# Sequence changes in a minibinder against a DoxX family protein

The target is a DoxX family protein from Alloactinosynnema sp. L-07.

Target sequence: MLRRLARPMLAAIFIGGGLESLRDPAAHAEQAKALLDRLPGDSHTLVRLDGAVKVGAGAALALGRFPKASALLLFASLVPTTLGAHRFWAEKDAAVAKQEQVHFAKNLGLLGGLLLAITAAERQR

Starting binder sequence: GEEEEEEELEELADEYIEIIFEGYEIIVEELGAEDDPEIESVTSAAREAFENGDIDLVVILFTIALLLLAKRLN

All structures and outcomes below are computed predictions about the interface, not laboratory measurements.

Trial 1. The starting design, the first incumbent, receives L9R and E30D in helix 1 and D56E in helix 3. Binder Leu9 rests on target Phe88, Glu30 pairs with target Lys68 and touches Thr119, and Asp56 forms salt bridges with target Arg38 and Arg87. With these changes included, the binder is predicted to outbind the incumbent, and all are carried forward. Arg9 adds target Ala97, while Asp30 keeps the same partners. Glu56 retains the bridge to Arg87, loses the one to Arg38, and lies against target Ala34, Leu35 and Arg38. Its extra methylene may improve packing, although this trial does not separate the changes.

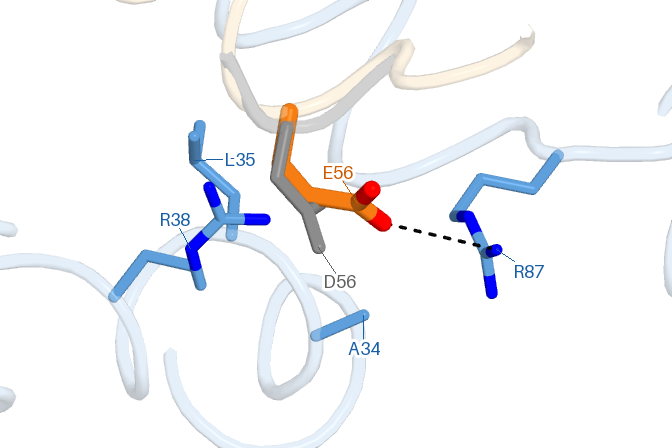
Binder change D56E, with the old side chain in gray, the new one in orange, and target Ala34, Leu35, Arg38 and Arg87 in blue. Here and below, any dashes link polar atoms that lie close in one sampled model; the discussion ignores those that don't recur across predictions.

Trial 2. R9N replaces binder Arg9, which touches target Phe88 and Ala97, with a shorter, uncharged residue. The predicted effect on binding is neutral, and the incumbent stays. Asn9 keeps Phe88 but loses Ala97, suggesting that neither the added reach nor the positive charge matters much here.

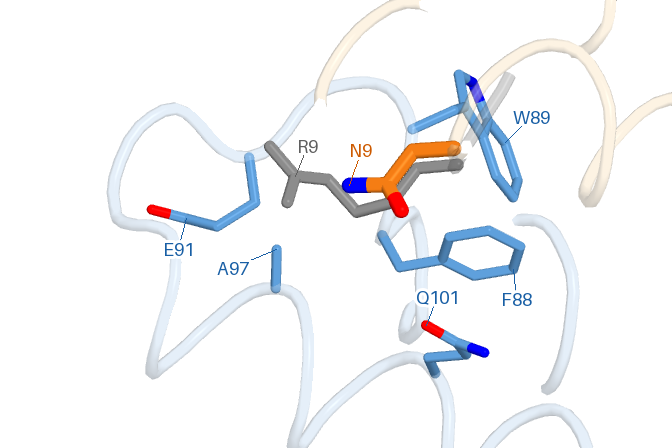
Binder change R9N with target Phe88, Trp89, Glu91, Ala97 and Gln101.

Trial 3. Y16F and G23L in helix 1 accompany D54Y in a loop. Binder Tyr16 sits against target Phe88, Phe104 and Leu108, Gly23 grazes target Phe75 and Leu115, and Asp54 forms a salt bridge with target Arg38. Relative to the incumbent, the set is predicted to strongly disfavor complex formation, and it is dropped. Phe16 keeps its partners and adds target Ala105, and Leu23 meets target Phe75 and Leu111, but Tyr54 finds no lasting contact. The lost charge pair is a plausible cause, though the other changes may contribute.

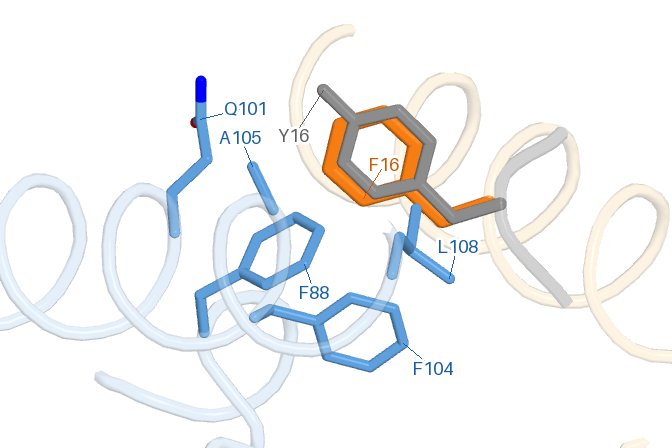
Binder change Y16F with target Phe88, Gln101, Phe104, Ala105 and Leu108.

Trial 4. The changes are D54E, E56R and L66N. Binder Asp54 and Glu56 pair with target Arg38 and Arg87, respectively, and Leu66 in helix 3 covers target Phe75 and Ala76. The modelled interaction with the target suffers greatly, so the incumbent stays. Glu54 has no stable partner, Arg56 brings a positive charge near target Arg38, and Asn66 hydrogen-bonds to the Ala76 backbone but leaves Phe75. Lost salt bridges, charge repulsion and reduced nonpolar contact could each play a part.

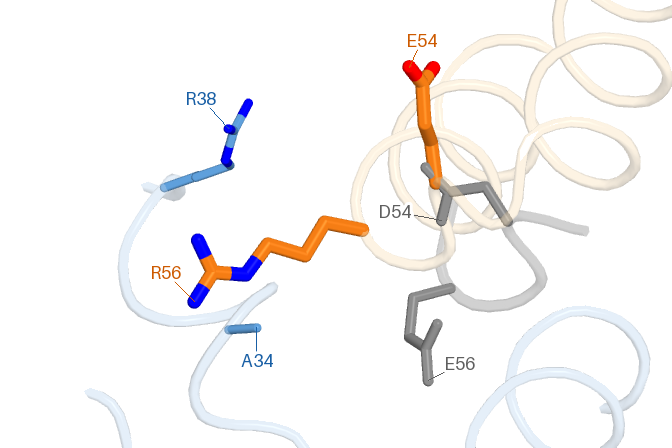
Binder changes E56R and D54E with target Ala34 and Arg38, the old binder superimposed on the new pose.

Trial 5. A13E and I27V in helix 1 join T63V in helix 3. Binder Ala13 faces target Phe88 and Trp89, Ile27 lies among target Leu72, Phe75, Leu115 and Ile118, and Thr63 only brushes target Ala76 and Pro80. The variant is predicted to bind far worse and is discarded. It cannot be placed reliably on the target, so its contacts are unknown. A carboxylate crowded against aromatic rings may be costly, as may a shorter side chain in the hydrophobic cluster.

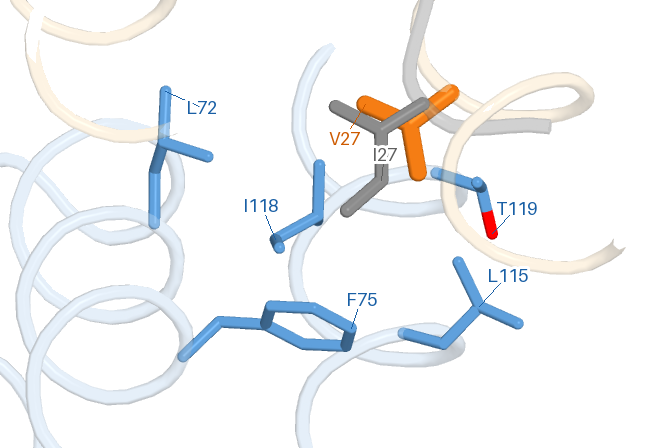
Binder change I27V with target Leu72, Phe75, Leu115, Ile118 and Thr119, the variant superimposed on the earlier design's pose.

Trial 6. L66K alone replaces the binder leucine that covers target Phe75 and Ala76. As long as this change is included, the binder is expected to underperform the incumbent, which is retained. Lys66 forms a salt bridge with target Asp50 and touches Ala76 and Ser77, but no longer Phe75. Binder Leu12 and Ile26 also lose target Phe88 and Leu115, respectively. The new charge pair apparently does not repay the lost hydrophobic packing.

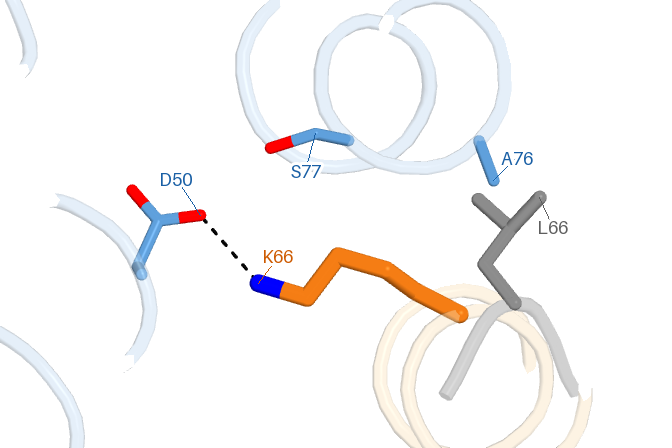
Binder change L66K with target Asp50, Ala76 and Ser77, the old binder superimposed on the new pose.

Trial 7. E56I, L66A and L67F all fall in helix 3. Binder Glu56 touches target Ala34, Leu35 and Arg38 and pairs with Arg87, Leu66 covers target Phe75 and Ala76, and Leu67 skims target Leu73. The computed effect on binding is neutral, and the set is not adopted. Ile56 preserves the packing without the salt bridge, Ala66 hardly reaches Ala76, and Phe67 makes no consistent contact. Binder Ile20 gains target Val79 and Leu83, and binder Phe62 also gains Leu83, which may offset the losses.

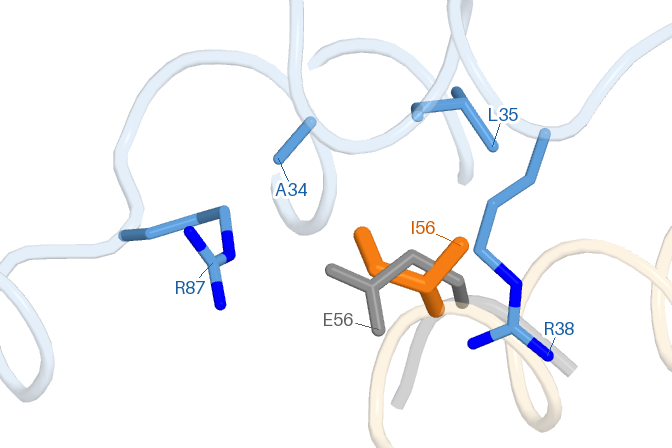
Binder change E56I with target Ala34, Leu35, Arg38 and Arg87.

Trial 8. I55M alters binder Ile55, which sits in helix 3 against target Leu83 and Trp89. Relative to the incumbent, the change seems to disfavor complex formation in the prediction, and it is not kept. Met55 makes only glancing contact with target Arg87 and Trp89. The branched isoleucine probably fills this spot better than the flexible methionine.

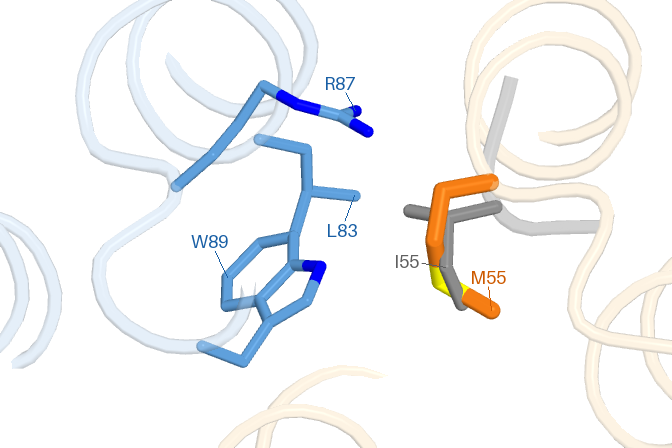
Binder change I55M with target Leu83, Arg87 and Trp89.

Trial 9. Y24V shrinks binder Tyr24, a helix 1 residue in marginal contact with target Phe75. The predicted interaction with the target benefits, and the variant becomes the incumbent. Val24 is just as marginal, so its own contacts do not explain the gain. Elsewhere, binder Ile20 gains target Val79 and Leu83, and binder Phe62 gains Leu83. Removing the ring may let the helices settle more closely, although the same contacts appear in trial 7 without a net benefit.

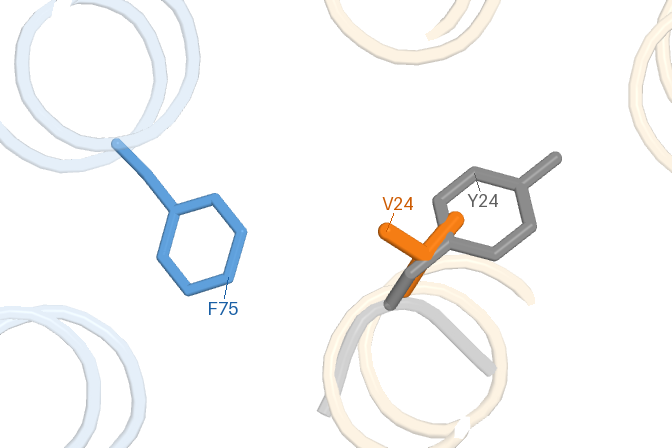
Binder change Y24V with target Phe75.

Trial 10. G23M in helix 1 is combined with V59A and A70Y in helix 3. Binder Gly23 scarcely meets target Phe75 and Leu115, Val59 contacts target Leu35, Pro80 and Leu83, and Ala70 touches target Leu72. The variant is predicted to bind the target better and becomes the incumbent. Met23 lies against target Phe75, Leu111 and Leu115, Ala59 keeps the valine's partners, and Tyr70 spans target Ala69, Leu72 and Leu73. Filling the space over the glycine with a nonpolar chain may help, but no change is isolated here.

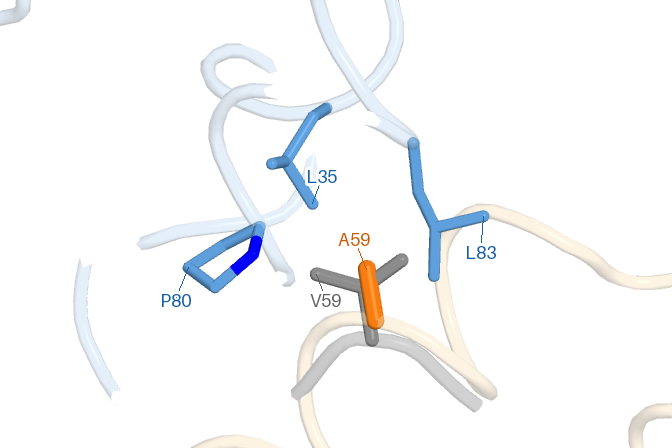
Binder change V59A with target Leu35, Pro80 and Leu83.

Trial 11. Y70A returns binder Tyr70, which spans target Ala69, Leu72 and Leu73, to alanine. With this change included, predicted binding tracks the incumbent closely, and Tyr70 stays. Ala70 touches only Leu72, while binder Leu31 picks up target Lys68. The ring appears dispensable, which points to G23M, V59A or both as the source of the gain in trial 10.

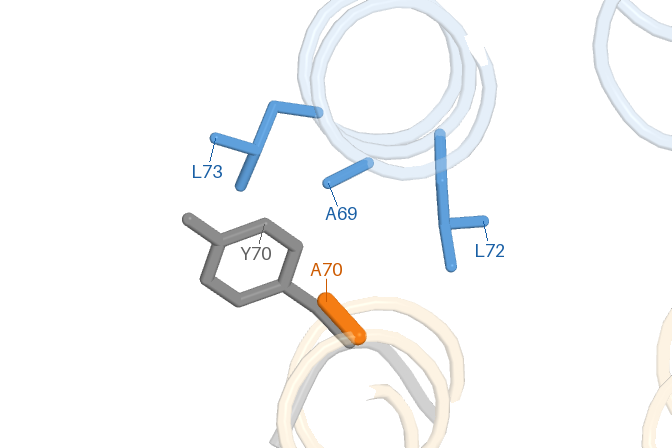
Binder change Y70A with target Ala69, Leu72 and Leu73.

Trial 12. L12W, Y16F and I20K lie along one face of helix 1. Binder Leu12 touches target Phe88 and Gln101, Tyr16 contacts target Phe88, Phe104, Ala105 and Leu108, and Ile20 meets target Val79, Leu108 and Leu111. The predicted effect on binding is strongly unfavorable, and the set is dropped. No dependable bound arrangement emerges from which to read contacts. Burying a lysine among aliphatic side chains is a likely penalty, but the bulky tryptophan and Y16F, also present in trial 3, cannot be cleared.

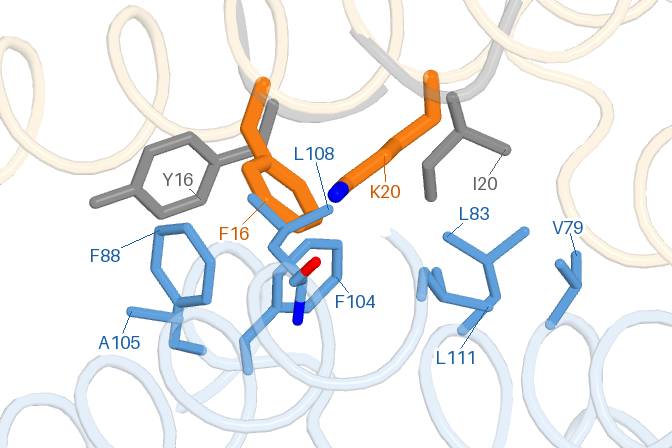
Binder changes Y16F and I20K with target Val79, Leu83, Phe88, Phe104, Ala105, Leu108 and Leu111, the variant superimposed on the earlier design's pose.

Trial 13. T63M lengthens binder Thr63, which lightly touches target Ala76 and Pro80. Relative to the incumbent, the change seems to leave modelled complex formation unaffected, and it is not adopted. Met63 rests on Pro80, but this added contact is apparently too minor to matter.

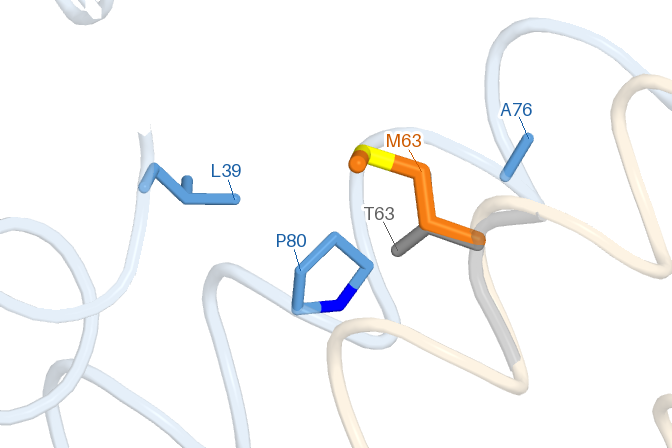
Binder change T63M with target Leu39, Ala76 and Pro80.

Trial 14. The changes are Y16W, V24F and F62M. Binder Tyr16 contacts target Phe88, Phe104, Ala105 and Leu108, Val24 grazes target Phe75, and Phe62 in helix 3 covers target Val79 and Leu83. The predicted interaction with the target is essentially unaffected, and the incumbent stays. Trp16 adds target Gln101, Phe24 has no persistent contact, and Met62 keeps only Val79. These sites seem to accept other large hydrophobic residues, though gains and losses could be cancelling.

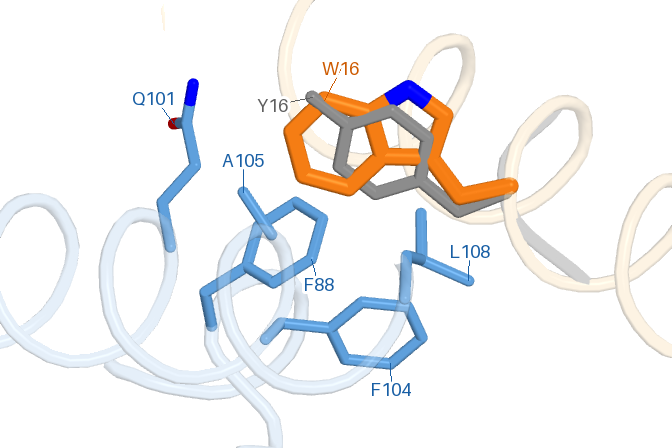
Binder change Y16W with target Phe88, Gln101, Phe104, Ala105 and Leu108.

Trial 15. E56D restores the starting residue in place of binder Glu56, which touches target Ala34, Leu35 and Arg38 and pairs with Arg87. The variant is predicted to bind the target worse, so Glu56 stays. Asp56 forms salt bridges with both arginines but loses Ala34. Nonpolar reach may count for more here than an extra charge pair, consistent with the tolerance of isoleucine in trial 7.

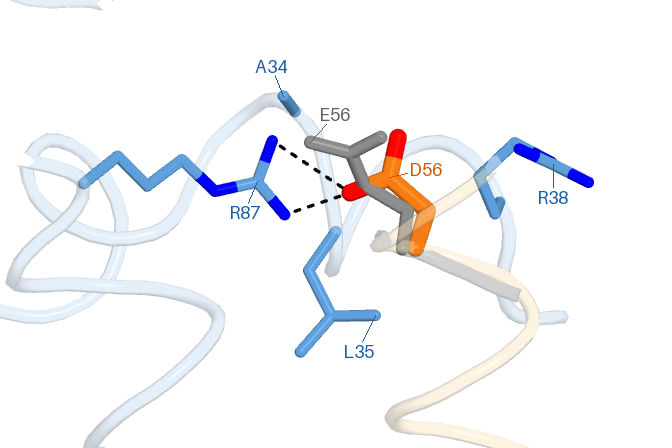
Binder change E56D with target Ala34, Leu35, Arg38 and Arg87.

Trial 16. R9E, I20A and L66F are made together. Binder Arg9 touches target Phe88 and Ala97, Ile20 meets target Val79, Leu108 and Leu111, and Leu66 covers target Phe75, Ala76 and Val79. As long as this set is included, the binder is expected to fall far short of the incumbent, which is retained. The variant's placement is too uncertain to assign contacts. Ala20 may leave a cavity, Phe66 may crowd its site, and an effect of the charge reversal cannot be excluded.

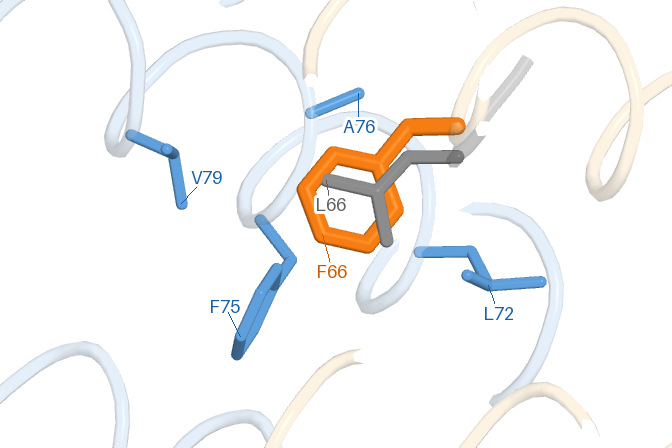
Binder change L66F with target Leu72, Phe75, Ala76 and Val79.

Trial 17. Y70V puts a small branched residue in place of binder Tyr70, which lies across target Ala69, Leu72 and Leu73. The predicted effect on binding is neutral, and the incumbent stays. Val70 keeps both leucines and loses Ala69. Together with trial 11, this suggests that side-chain size matters little here.

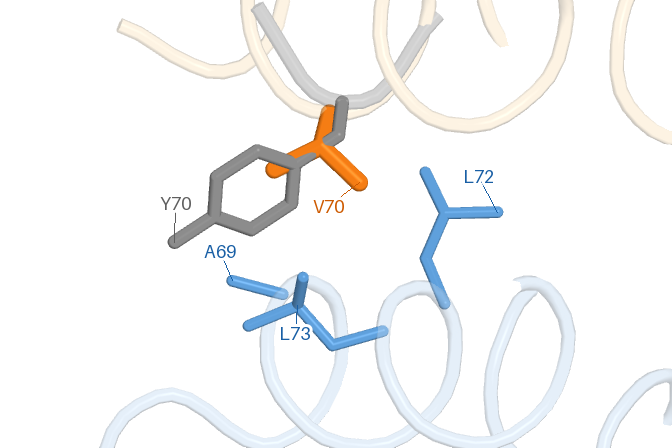
Binder change Y70V with target Ala69, Leu72 and Leu73.

The best design overall is the trial 10 variant, which carries L9R, G23M, Y24V, E30D, D56E, V59A and A70Y. It is predicted to bind far better than the starting design, and its interface is modelled with confidence.

Final binder sequence: GEEEEEEEREELADEYIEIIFEMVEIIVEDLGAEDDPEIESVTSAAREAFENGDIELVAILFTIALLLLYKRLN

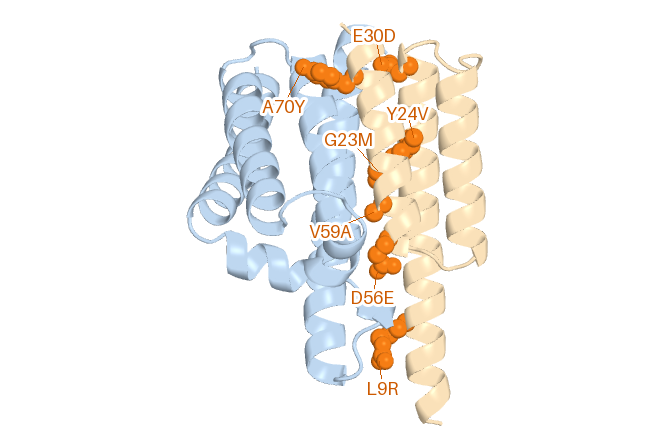
The whole final complex, with the target in pale blue, the binder in pale orange, and side chains that differ from the start as orange spheres.

The predictions favor a binder whose helices 1 and 3 present a broad hydrophobic face to this target. On helix 1, that means a small Ala13 against target Phe88 and Trp89, tyrosine or perhaps tryptophan at position 16 beside target Phe104, and nonpolar Ile20, Met23 and Ile27 along target Phe75, Val79, Leu108, Leu111 and Leu115. These preferences are inferred from contacts and combined changes. Single changes support valine over tyrosine at binder position 24 and, on helix 3, isoleucine over methionine at 55, glutamate over aspartate at 56, and leucine over lysine at 66. Binder Ala59 and Phe62 complete the face near target Leu83, while positions 9, 63 and 70 tolerate the single changes tried.

Around this face, the favored design sets acidic residues against basic ones: binder Asp30, Asp54 and Glu56 pair with target Lys68, Arg38 and Arg87, respectively. The predictions argue against trading hydrophobic packing for an extra salt bridge. With less certainty, because the changes come in groups, they also argue against charge at binder positions 13 and 20, shrinking Ile20, replacing Asp54, and placing a positive side chain next to target Arg38.